The target is a carrier domain-containing protein from a Gemmatimonadota bacterium.

Target sequence, possibly one domain of the protein: MSDIFEKLIPIFRNVFDDDELIINETTNAEDIDEWDSLAHIRLVISIEKVFELRFTTDEISNLANVGDMAKLIMKKQTSG

Starting nanobody, numbered sequentially along the chain: QVQLQESGGGLVQAGGSLRLSCAASGSTSIILLMGWYRQAPGKEREFVAGILRGGRTNYADSVKGRFTISRDNDTVYLQMNSLKPEDTAVYYCAAIDESGLRSEDLFNYWGQGTQVTVSS

Backbone model:
């Protein structure tokens, strides 16, 4: 879990162009004003590249916060 | 295969309102995001508004506070209030599916466009 989170931090900082951005398990789009629909897509694409994973449309649509992202990443790494 | 059909365009006076609709048909369960672009004569096509399958929206700065995007199943609406002559354009519905998400083209479905004309 923590190593997933460590990789998520630079992804978020790069997408939102904010080298001081702080995230935790409850961080969501209400906490980050720039987290609009296009930014969400950019986050997902970056996560897929970094973790070498693929997400379905349903999975992308149901991600509510950073904690949910981390849990989904861990599930896909263990399930294959 | 996804097809997009716009409707609701027309002529309106400045300060007026219009509501555009975009109906998606075909394999619509794969659509992640639907949205609107517009192109005025002599200008490049520009993003107007988008809505994710989960409901998250975004708007171009030029329309924020005046336009509202919403979704009801496979139909997306653009409520355009306080219209200005500068809003005159052909409005295109566009969509992203999983293949577009991972390609350089991103938006891979487009409607034919509907004309919006705002007179002063």
């Amino acid at each position: 879990m923590s190593d997933i989170f460590e990789k998520l931090i630079p992804i978020f900082r790069n997408v939102f162009d904010d080298d001081e951005l702080i995230i935790n398990e409850t961080t969501n789009a209400e906490d980050i004003d720039e987290w609009d629909s296009l930014a969400h897509i950019r986050l997902v694409i970056s996560i897929e590249k970094v973790f070498e994973l693929r997400f379905t449309t349903d999975e992308i649509s149901n991600l509510a916060n950073v904690g949910d992202m981390a849990k989904l990443i861990m599930k896909k790494q263990t399930s294959g | 295969q996804v097809q997009l059909q716009e409707s609701g365009g027309g002529l309106v006076q400045a300060g007026g309102s219009l509501r555009l609709s975009c109906a998606a048909s075909g394999s619509t369960s794969i659509i992640l995001l639907m949205g609107w672009y517009r192109q005025a004569p002599g200008k490049e096509r520009e993003f107007v508004a988008g809505i994710l399958r989960g409901g998250r929206t975004n708007y171009a700065d030029s329309v924020k506070g005046r336009f509202t995007i919403s979704r009801d199943n496979d139909t997306v609406y653009l409520q355009m209030n306080s219209l200005k002559p500068e809003d005159t354009a052909v409005y295109y519905c566009a969509a992203i599916d999983e293949s577009g998400l991972r390609s350089e083209d991103l938006f891979n479905y487009w409607g034919q466009g509907t004309q919006v004309t705002v007179s002063s």

All structures and outcomes here, whether gains, losses or ties, are computed rather than measured.

Problem: Could isoleucine in place of Leu101 and serine in place of Arg102, both in the nanobody's CDR3 loop, weaken the interaction with the target?

Solution: Unlikely; it is predicted to stay similar. Neither version settles into a reliable pose, so there are no contacts to compare. The starting design is kept.

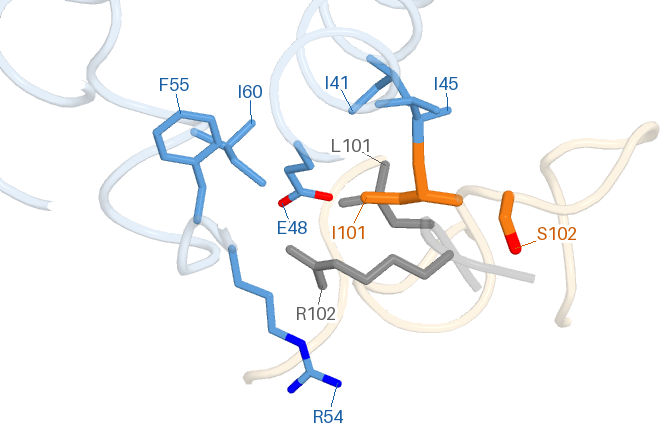
Isoleucine in place of Leu101 and serine in place of Arg102, old side chains gray and new orange, with target residues including Ile45 and Glu48 in blue. Throughout, dashed lines are the polar contacts of just the one model drawn; the discussion ignores those that don't recur across predictions.

Problem: Would a variant with serine in place of Asn58, in CDR2, bind more weakly than the best design so far, or more strongly?

Solution: More strongly, by prediction. A defined pose now appears, with Ser58 hydrogen bonding to target Asp36 and Ser37 and to the backbone of target Ser37 and Leu38. A short hydroxyl side chain probably suits the exposed backbone at the start of this helix. Ser58 is carried forward.

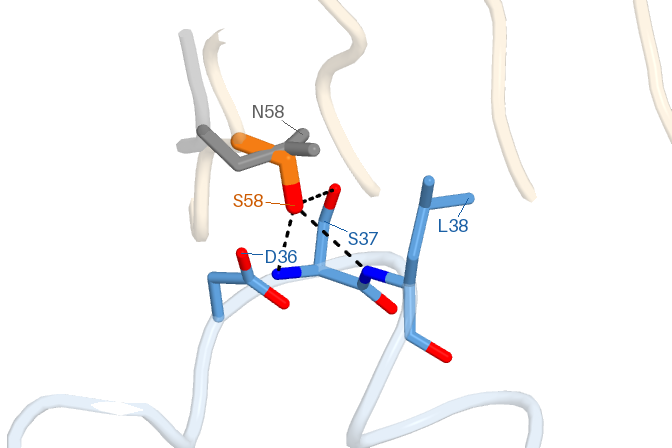
Serine in place of Asn58, with target Asp36, Ser37 and Leu38.

Problem: Does binding survive intact with tyrosine in place of Arg53, in CDR2?

Solution: No, it is predicted to weaken. Arginine rests against target Thr57 and Ser61, while tyrosine keeps only the first. Binder Ile30 gains contact with target Thr57, but binder Leu33 and Arg56 lose target Ser37 and Trp35, respectively. In this design, the ring may shift how the nanobody sits.

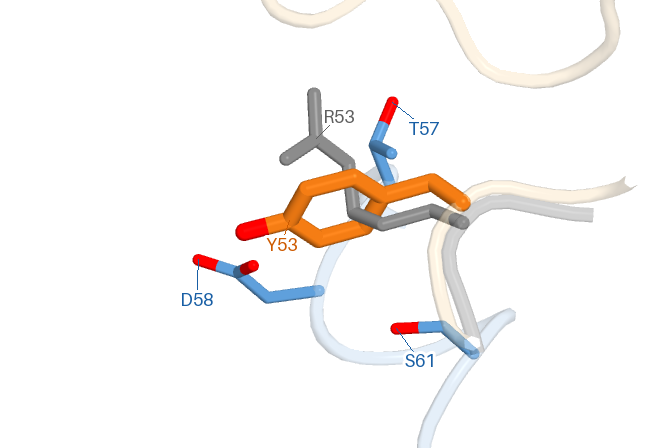
Tyrosine in place of Arg53, with target Thr57 and Ser61.

Problem: Could leucine in place of Gly50 (CDR2) and tryptophan in place of Arg102 weaken the interaction?

Solution: Yes, the predicted loss is large, and no reliable pose remains. Gly50 grazed target Ser37, while Arg102 formed a salt bridge with target Glu48 and a hydrogen bond to the backbone of target Phe55. Added bulk, lost charge or both could be responsible.

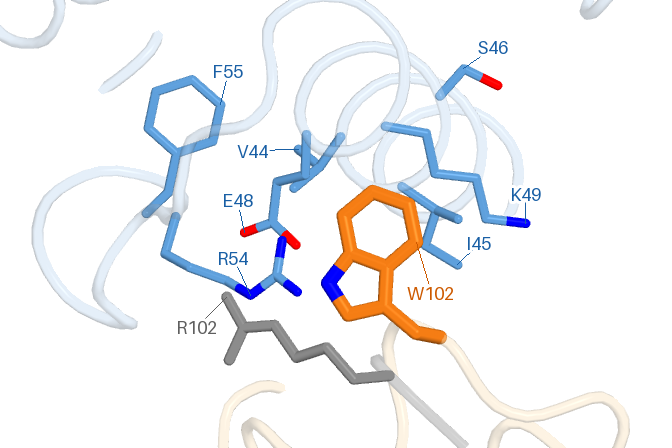
Tryptophan in place of Arg102, overlaid on the earlier pose, with target Glu48, Arg54 and Phe55.

Problem: Would lysine in place of Gly50 and phenylalanine in place of Leu106 (CDR3) make binding weaker or stronger?

Solution: Much weaker, by prediction, and the pose again becomes uncertain. Leu106 lay against target Ile41. This round and the previous one both put a large side chain at position 50, which suggests crowding, though neither isolates it.

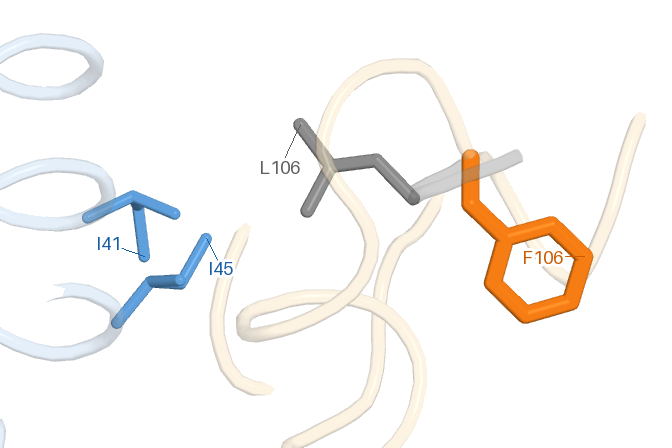
Phenylalanine in place of Leu106, overlaid on the earlier pose, with target Ile41 and Ile45.

Problem: Does binding hold up with phenylalanine in place of Ser29 and proline in place of Ile31, both in CDR1, plus tyrosine in place of Arg53?

Solution: No, it is expected to weaken. Both CDR1 positions lose their light touch on target Thr57, and binder Leu33 leaves target Ser37. Tyr53 keeps both target Thr57 and Ser61 this time, so no single cause stands out.

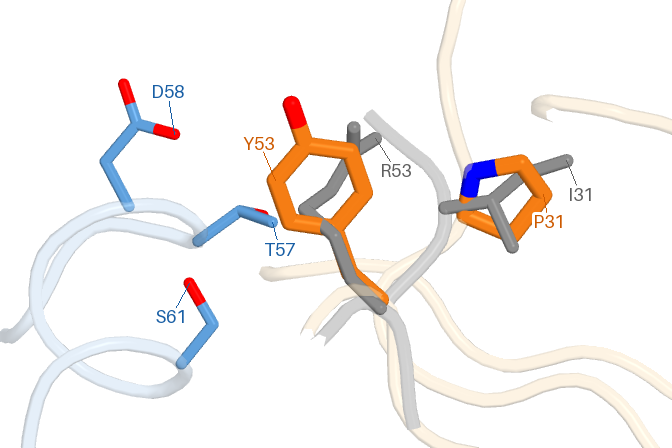
Tyrosine in place of Arg53 and proline in place of Ile31, with target Thr57 and Ser61.

Problem: Could threonine in place of Ser58 and histidine in place of Arg102 weaken the interaction?

Solution: Yes, weakening is predicted. Threonine keeps the hydrogen bond to target Asp36 but loses those to Ser37 and Leu38, perhaps because its extra methyl disturbs the fit. Histidine trades the salt bridge with target Glu48 for a hydrogen bond and releases the backbone of target Phe55. This round cannot separate the two effects.

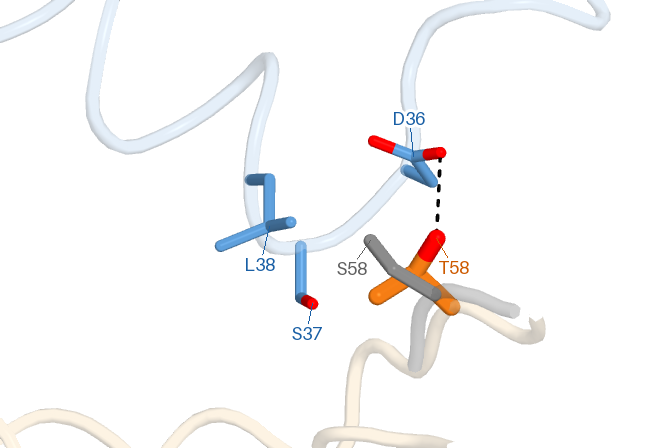
Threonine in place of Ser58, with target Asp36, Ser37 and Leu38.

Problem: Would a variant with tyrosine in place of Leu32, in CDR1, bind more weakly or more strongly?

Solution: Far more weakly, by prediction. Leucine nestles against target Ile41, Thr57 and Ile60, whereas tyrosine yields no dependable pose. This largely nonpolar patch probably cannot accommodate a longer, rigid ring with a polar tip.

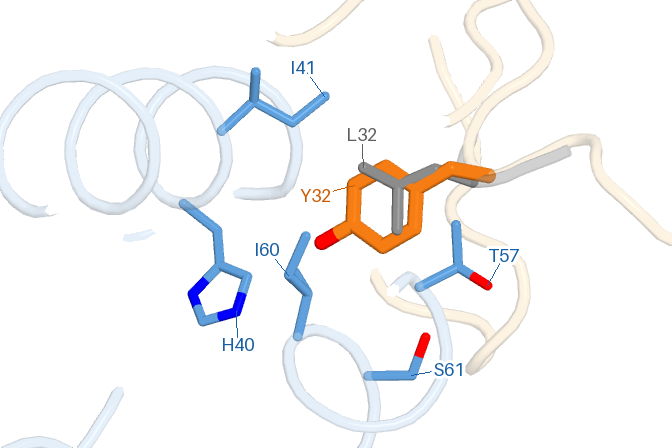
Tyrosine in place of Leu32, with target Ile41, Thr57 and Ile60.

Problem: Does binding survive intact with aspartate in place of Ser58, leucine in place of Glu98 (CDR3) and tyrosine in place of Arg102?

Solution: No, predicted binding falls sharply, and the nanobody cannot be placed with confidence. All three original residues made hydrogen bonds, Glu98 with target Thr57. Aspartate would also put a negative charge beside target Asp36, one plausible contributor among several.

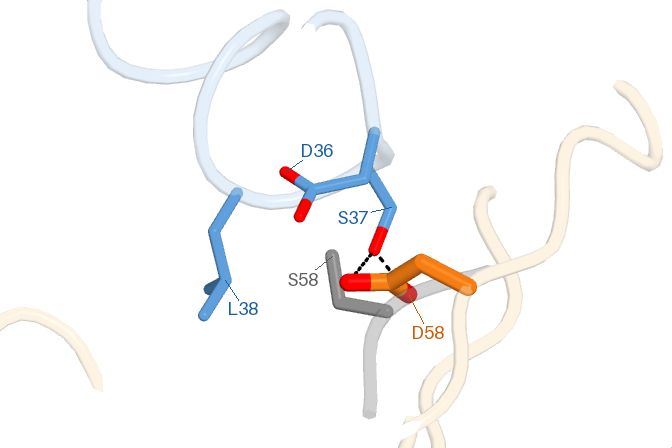
Aspartate in place of Ser58, with target Asp36, Ser37 and Leu38.

Problem: Could phenylalanine in place of Ile30 (CDR1) and threonine in place of Ile51 (CDR2) weaken the interaction?

Solution: Unlikely; it is expected to stay similar. Position 30 goes from brushing target Thr57 to hydrogen bonding with it through the binder's backbone, and position 51 gains a faint contact with target Ser37. Both side chains seem peripheral, and neither replacement is kept.

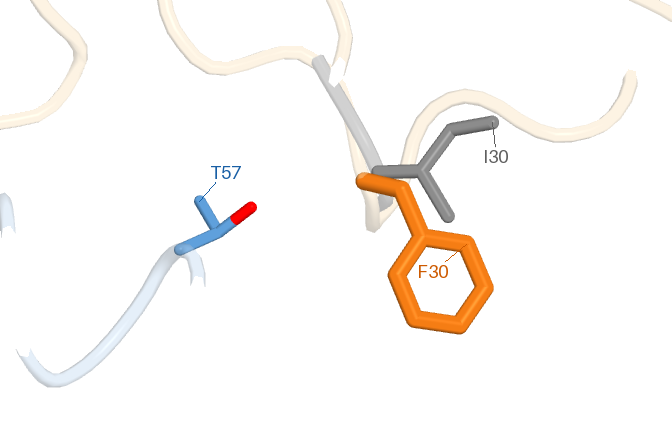
Phenylalanine in place of Ile30, with target Thr57.

Problem: Would glycine in place of Ile30, methionine in place of Arg56 (CDR2) and arginine in place of Glu98 make binding weaker or stronger?

Solution: Stronger, by prediction. Position 98 exchanges its hydrogen bonds with target Thr57 for a salt bridge with target Glu48 and a hydrogen bond to the backbone of target Phe55, despite the positive target Arg54 nearby. Met56 loses arginine's hydrogen bond to the backbone of target Trp35 but still covers target Trp35, Asp36, Ser37 and His40. Gly30, like isoleucine, only skims target Thr57. The new charge pair may help, though its share is unknown. All three replacements are carried forward.

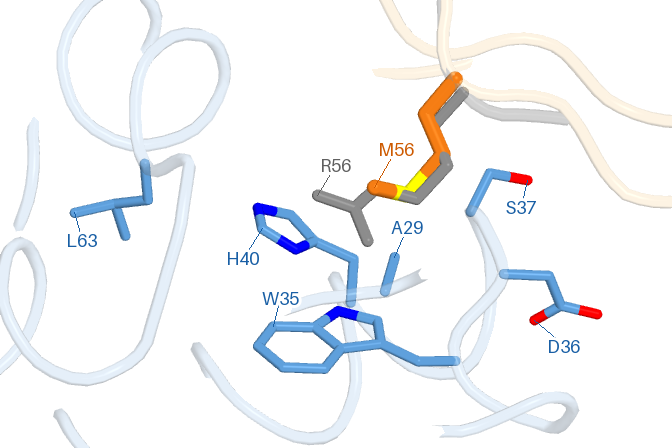
Methionine in place of Arg56, with target Trp35, Asp36, Ser37 and His40.

Problem: Does binding stay intact with tyrosine in place of Arg53 and histidine in place of Arg102?

Solution: Yes, and it is predicted to improve. With Arg98 paired to target Glu48, binder Arg102 was left near the like charge of target Arg54. His102 instead lies against target Ile45 and Lys49 and hydrogen bonds to target Glu48. Tyr53 settles on target Ser61, which arginine only grazed. Both replacements appeared in poorer variants earlier, so their value probably depends on their neighbors. Both are kept.

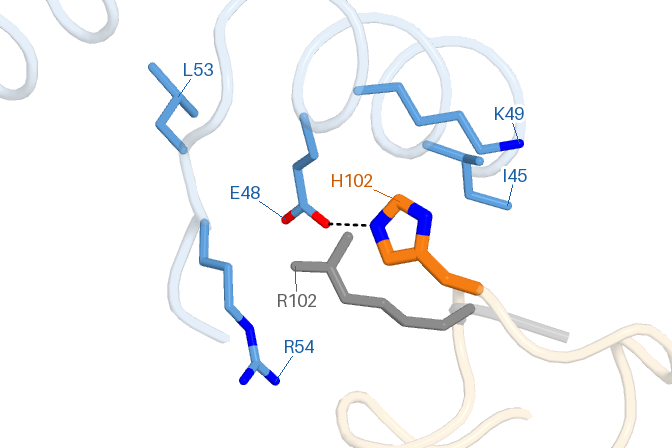
Histidine in place of Arg102, with target Ile45, Glu48, Lys49 and Arg54.

Problem: Could histidine in place of Leu52 (CDR2) and asparagine in place of Asp105 (CDR3) weaken the interaction?

Solution: Yes, it is predicted to weaken. Position 52 shifts from target His40 and Ile41 to Ser37 and His40, giving up a nonpolar contact that may matter in this design. Position 105 has no lasting target contact either way.

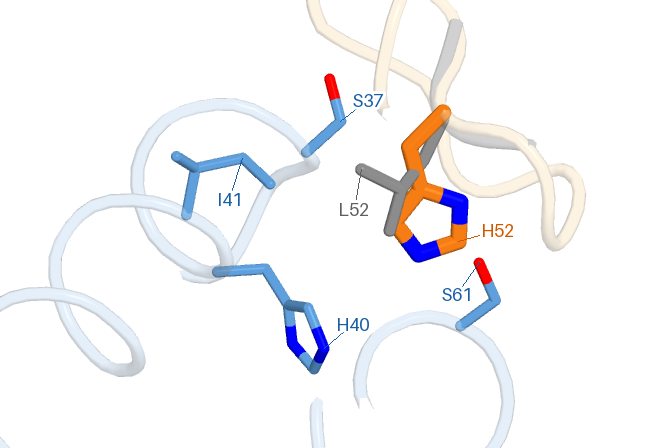
Histidine in place of Leu52, with target Ser37, His40 and Ile41.

Problem: Would asparagine in place of Ser58, glutamate in place of Arg98 and arginine in place of His102 make binding weaker or stronger?

Solution: Much weaker, by prediction. All three restore starting residues. Asn58 still touches target Asp36 but makes none of serine's hydrogen bonds, and Glu98 leaves target Glu48 for Thr57. Arg102 recovers the salt bridge and binder Leu33 gains target Ile41, apparently without making up the loss. The second round points to position 58 as a likely contributor.

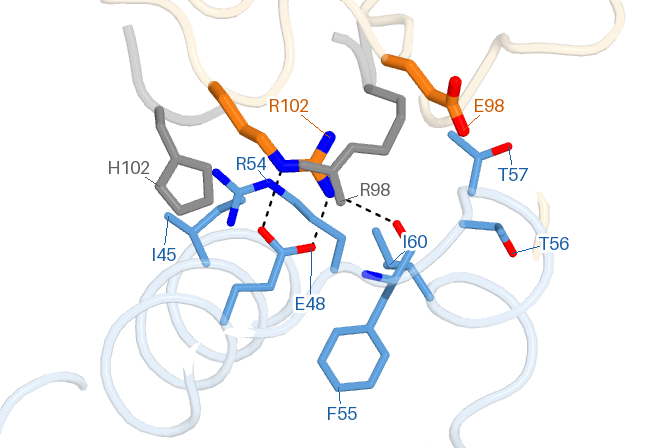
Arginine in place of His102 and glutamate in place of Arg98, with target Glu48, Arg54 and Thr57.

Problem: Does binding survive intact with valine in place of Leu52, tryptophan in place of Tyr53 and asparagine in place of Phe107 (CDR3)?

Solution: No, a large drop is predicted. Val52 trades target His40 for Ser37, and Trp53 scarcely reaches target Ser61. Target Leu38 loses both binder Phe107 and framework Phe47, while binder Leu32 leaves target Thr57 and Ile60. New contacts from binder Leu33, Arg98 and Leu106 seem unable to offset this disrupted packing.

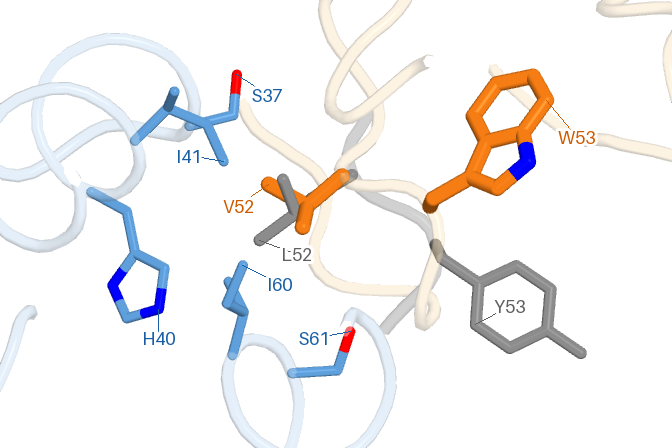
Valine in place of Leu52 and tryptophan in place of Tyr53, with target His40, Ile41 and Ser61.

Problem: Could histidine in place of Leu52, on its own, weaken the interaction?

Solution: Yes, weakening is expected. Histidine again gains target Ser37 at the cost of Ile41. Position 105 is untouched, so the histidine alone is enough to set this design back.

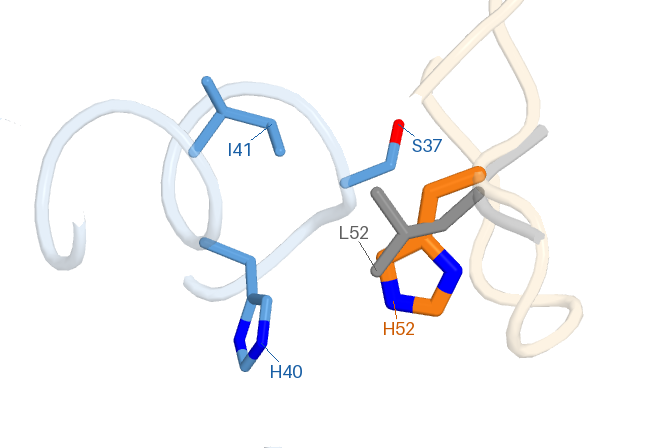
Histidine in place of Leu52, with target Ser37, His40 and Ile41.

Problem: Would serine in place of Gly50, alanine in place of Leu52 and tryptophan in place of Phe107 make binding weaker or stronger?

Solution: Far weaker, by prediction. Ser50 gains a hydrogen bond to target Ser37, but binder Ser58 loses all of its own to that residue. Ala52 falls short of target His40 and Ile41, while Trp107 retains target Leu38. One new bond may come at the expense of a better network.

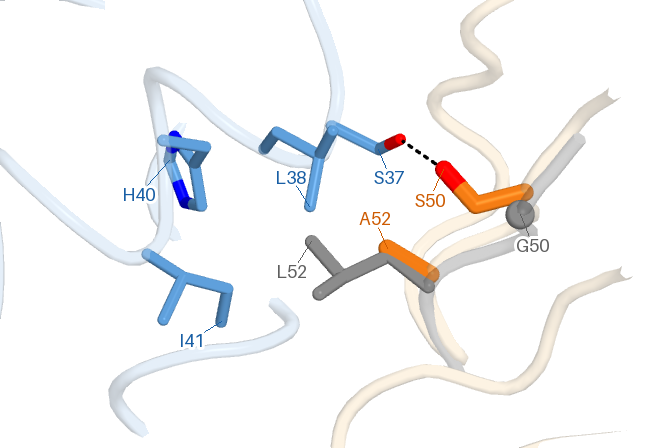
Alanine in place of Leu52 and serine in place of Gly50, with target Ser37, His40 and Ile41.

Problem: Does binding hold up with leucine in place of Ile31 and histidine in place of Leu52?

Solution: Yes, and it is predicted to improve. His52 makes the same exchange of target Ile41 for Ser37, and neither residue at position 31 touches the target consistently. Since histidine alone fares worse, Leu31 makes the difference in this pairing. The contacts do not explain why, although it might alter the shape of CDR1. Both replacements are kept.

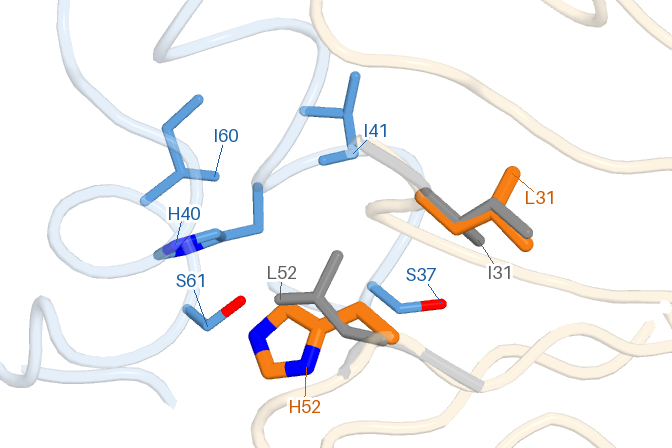
Histidine in place of Leu52 and leucine in place of Ile31, with target Ser37, His40 and Ile41.

Problem: Could leucine in place of Gly50 and leucine in place of Phe107 weaken the interaction?

Solution: Yes, the predicted loss is large. Leu50 reaches target Leu38, but position 107 lets go of it. Binder Leu33 gains target Ile41 as binder Ile96 loses it. Bulk at 50 may displace CDR3, or the missing ring at 107 may loosen it.

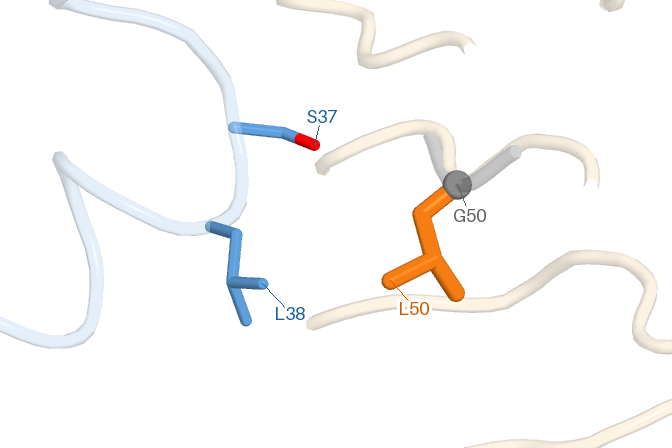
Leucine in place of Gly50, with target Ser37 and Leu38.

The best design overall comes from the eighteenth round and carries Gly30, Leu31, His52, Tyr53, Met56, Ser58, Arg98 and His102. It has a confidently modelled interface and is predicted to bind far better than the starting nanobody.

Final sequence: QVQLQESGGGLVQAGGSLRLSCAASGSTSGLLLMGWYRQAPGKEREFVAGIHYGGMTSYADSVKGRFTISRDNDTVYLQMNSLKPEDTAVYYCAAIDRSGLHSEDLFNYWGQGTQVTVSS

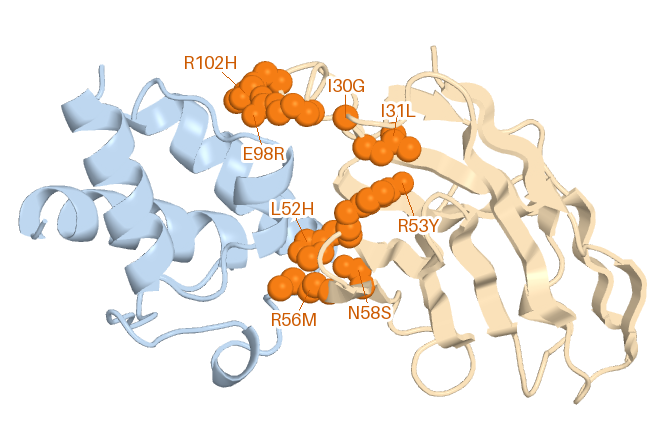
The final complex, with the target pale blue, the binder pale orange and side chains that differ from the start as orange spheres.

Against this target, the predictions favor a small hydroxyl side chain at binder position 58, where serine hydrogen bonds with target Asp36, Ser37 and Leu38. Nearby, binder Met56 and His52 cover target Ser37 and His40, with the histidine favored only alongside Leu31. The target's nonpolar surface appears to want nonpolar partners: binder Leu32 and Ile96 at target Ile41, binder Phe47 and Phe107 at target Leu38, and binder Leu101 at target Ile45. Target Glu48 is best served by a positive residue and a hydrogen-bonding partner, here Arg98 and His102.

The predictions disfavor tyrosine at binder position 32 and asparagine at 58. Variants with threonine or aspartate at 58, a side chain at 50 or a replacement for Phe107 also fare poorly, though always in company with other changes. Replacements at 52, 53 and 102 are best judged in combination, since the same residue can appear in both a poorer design and a better one.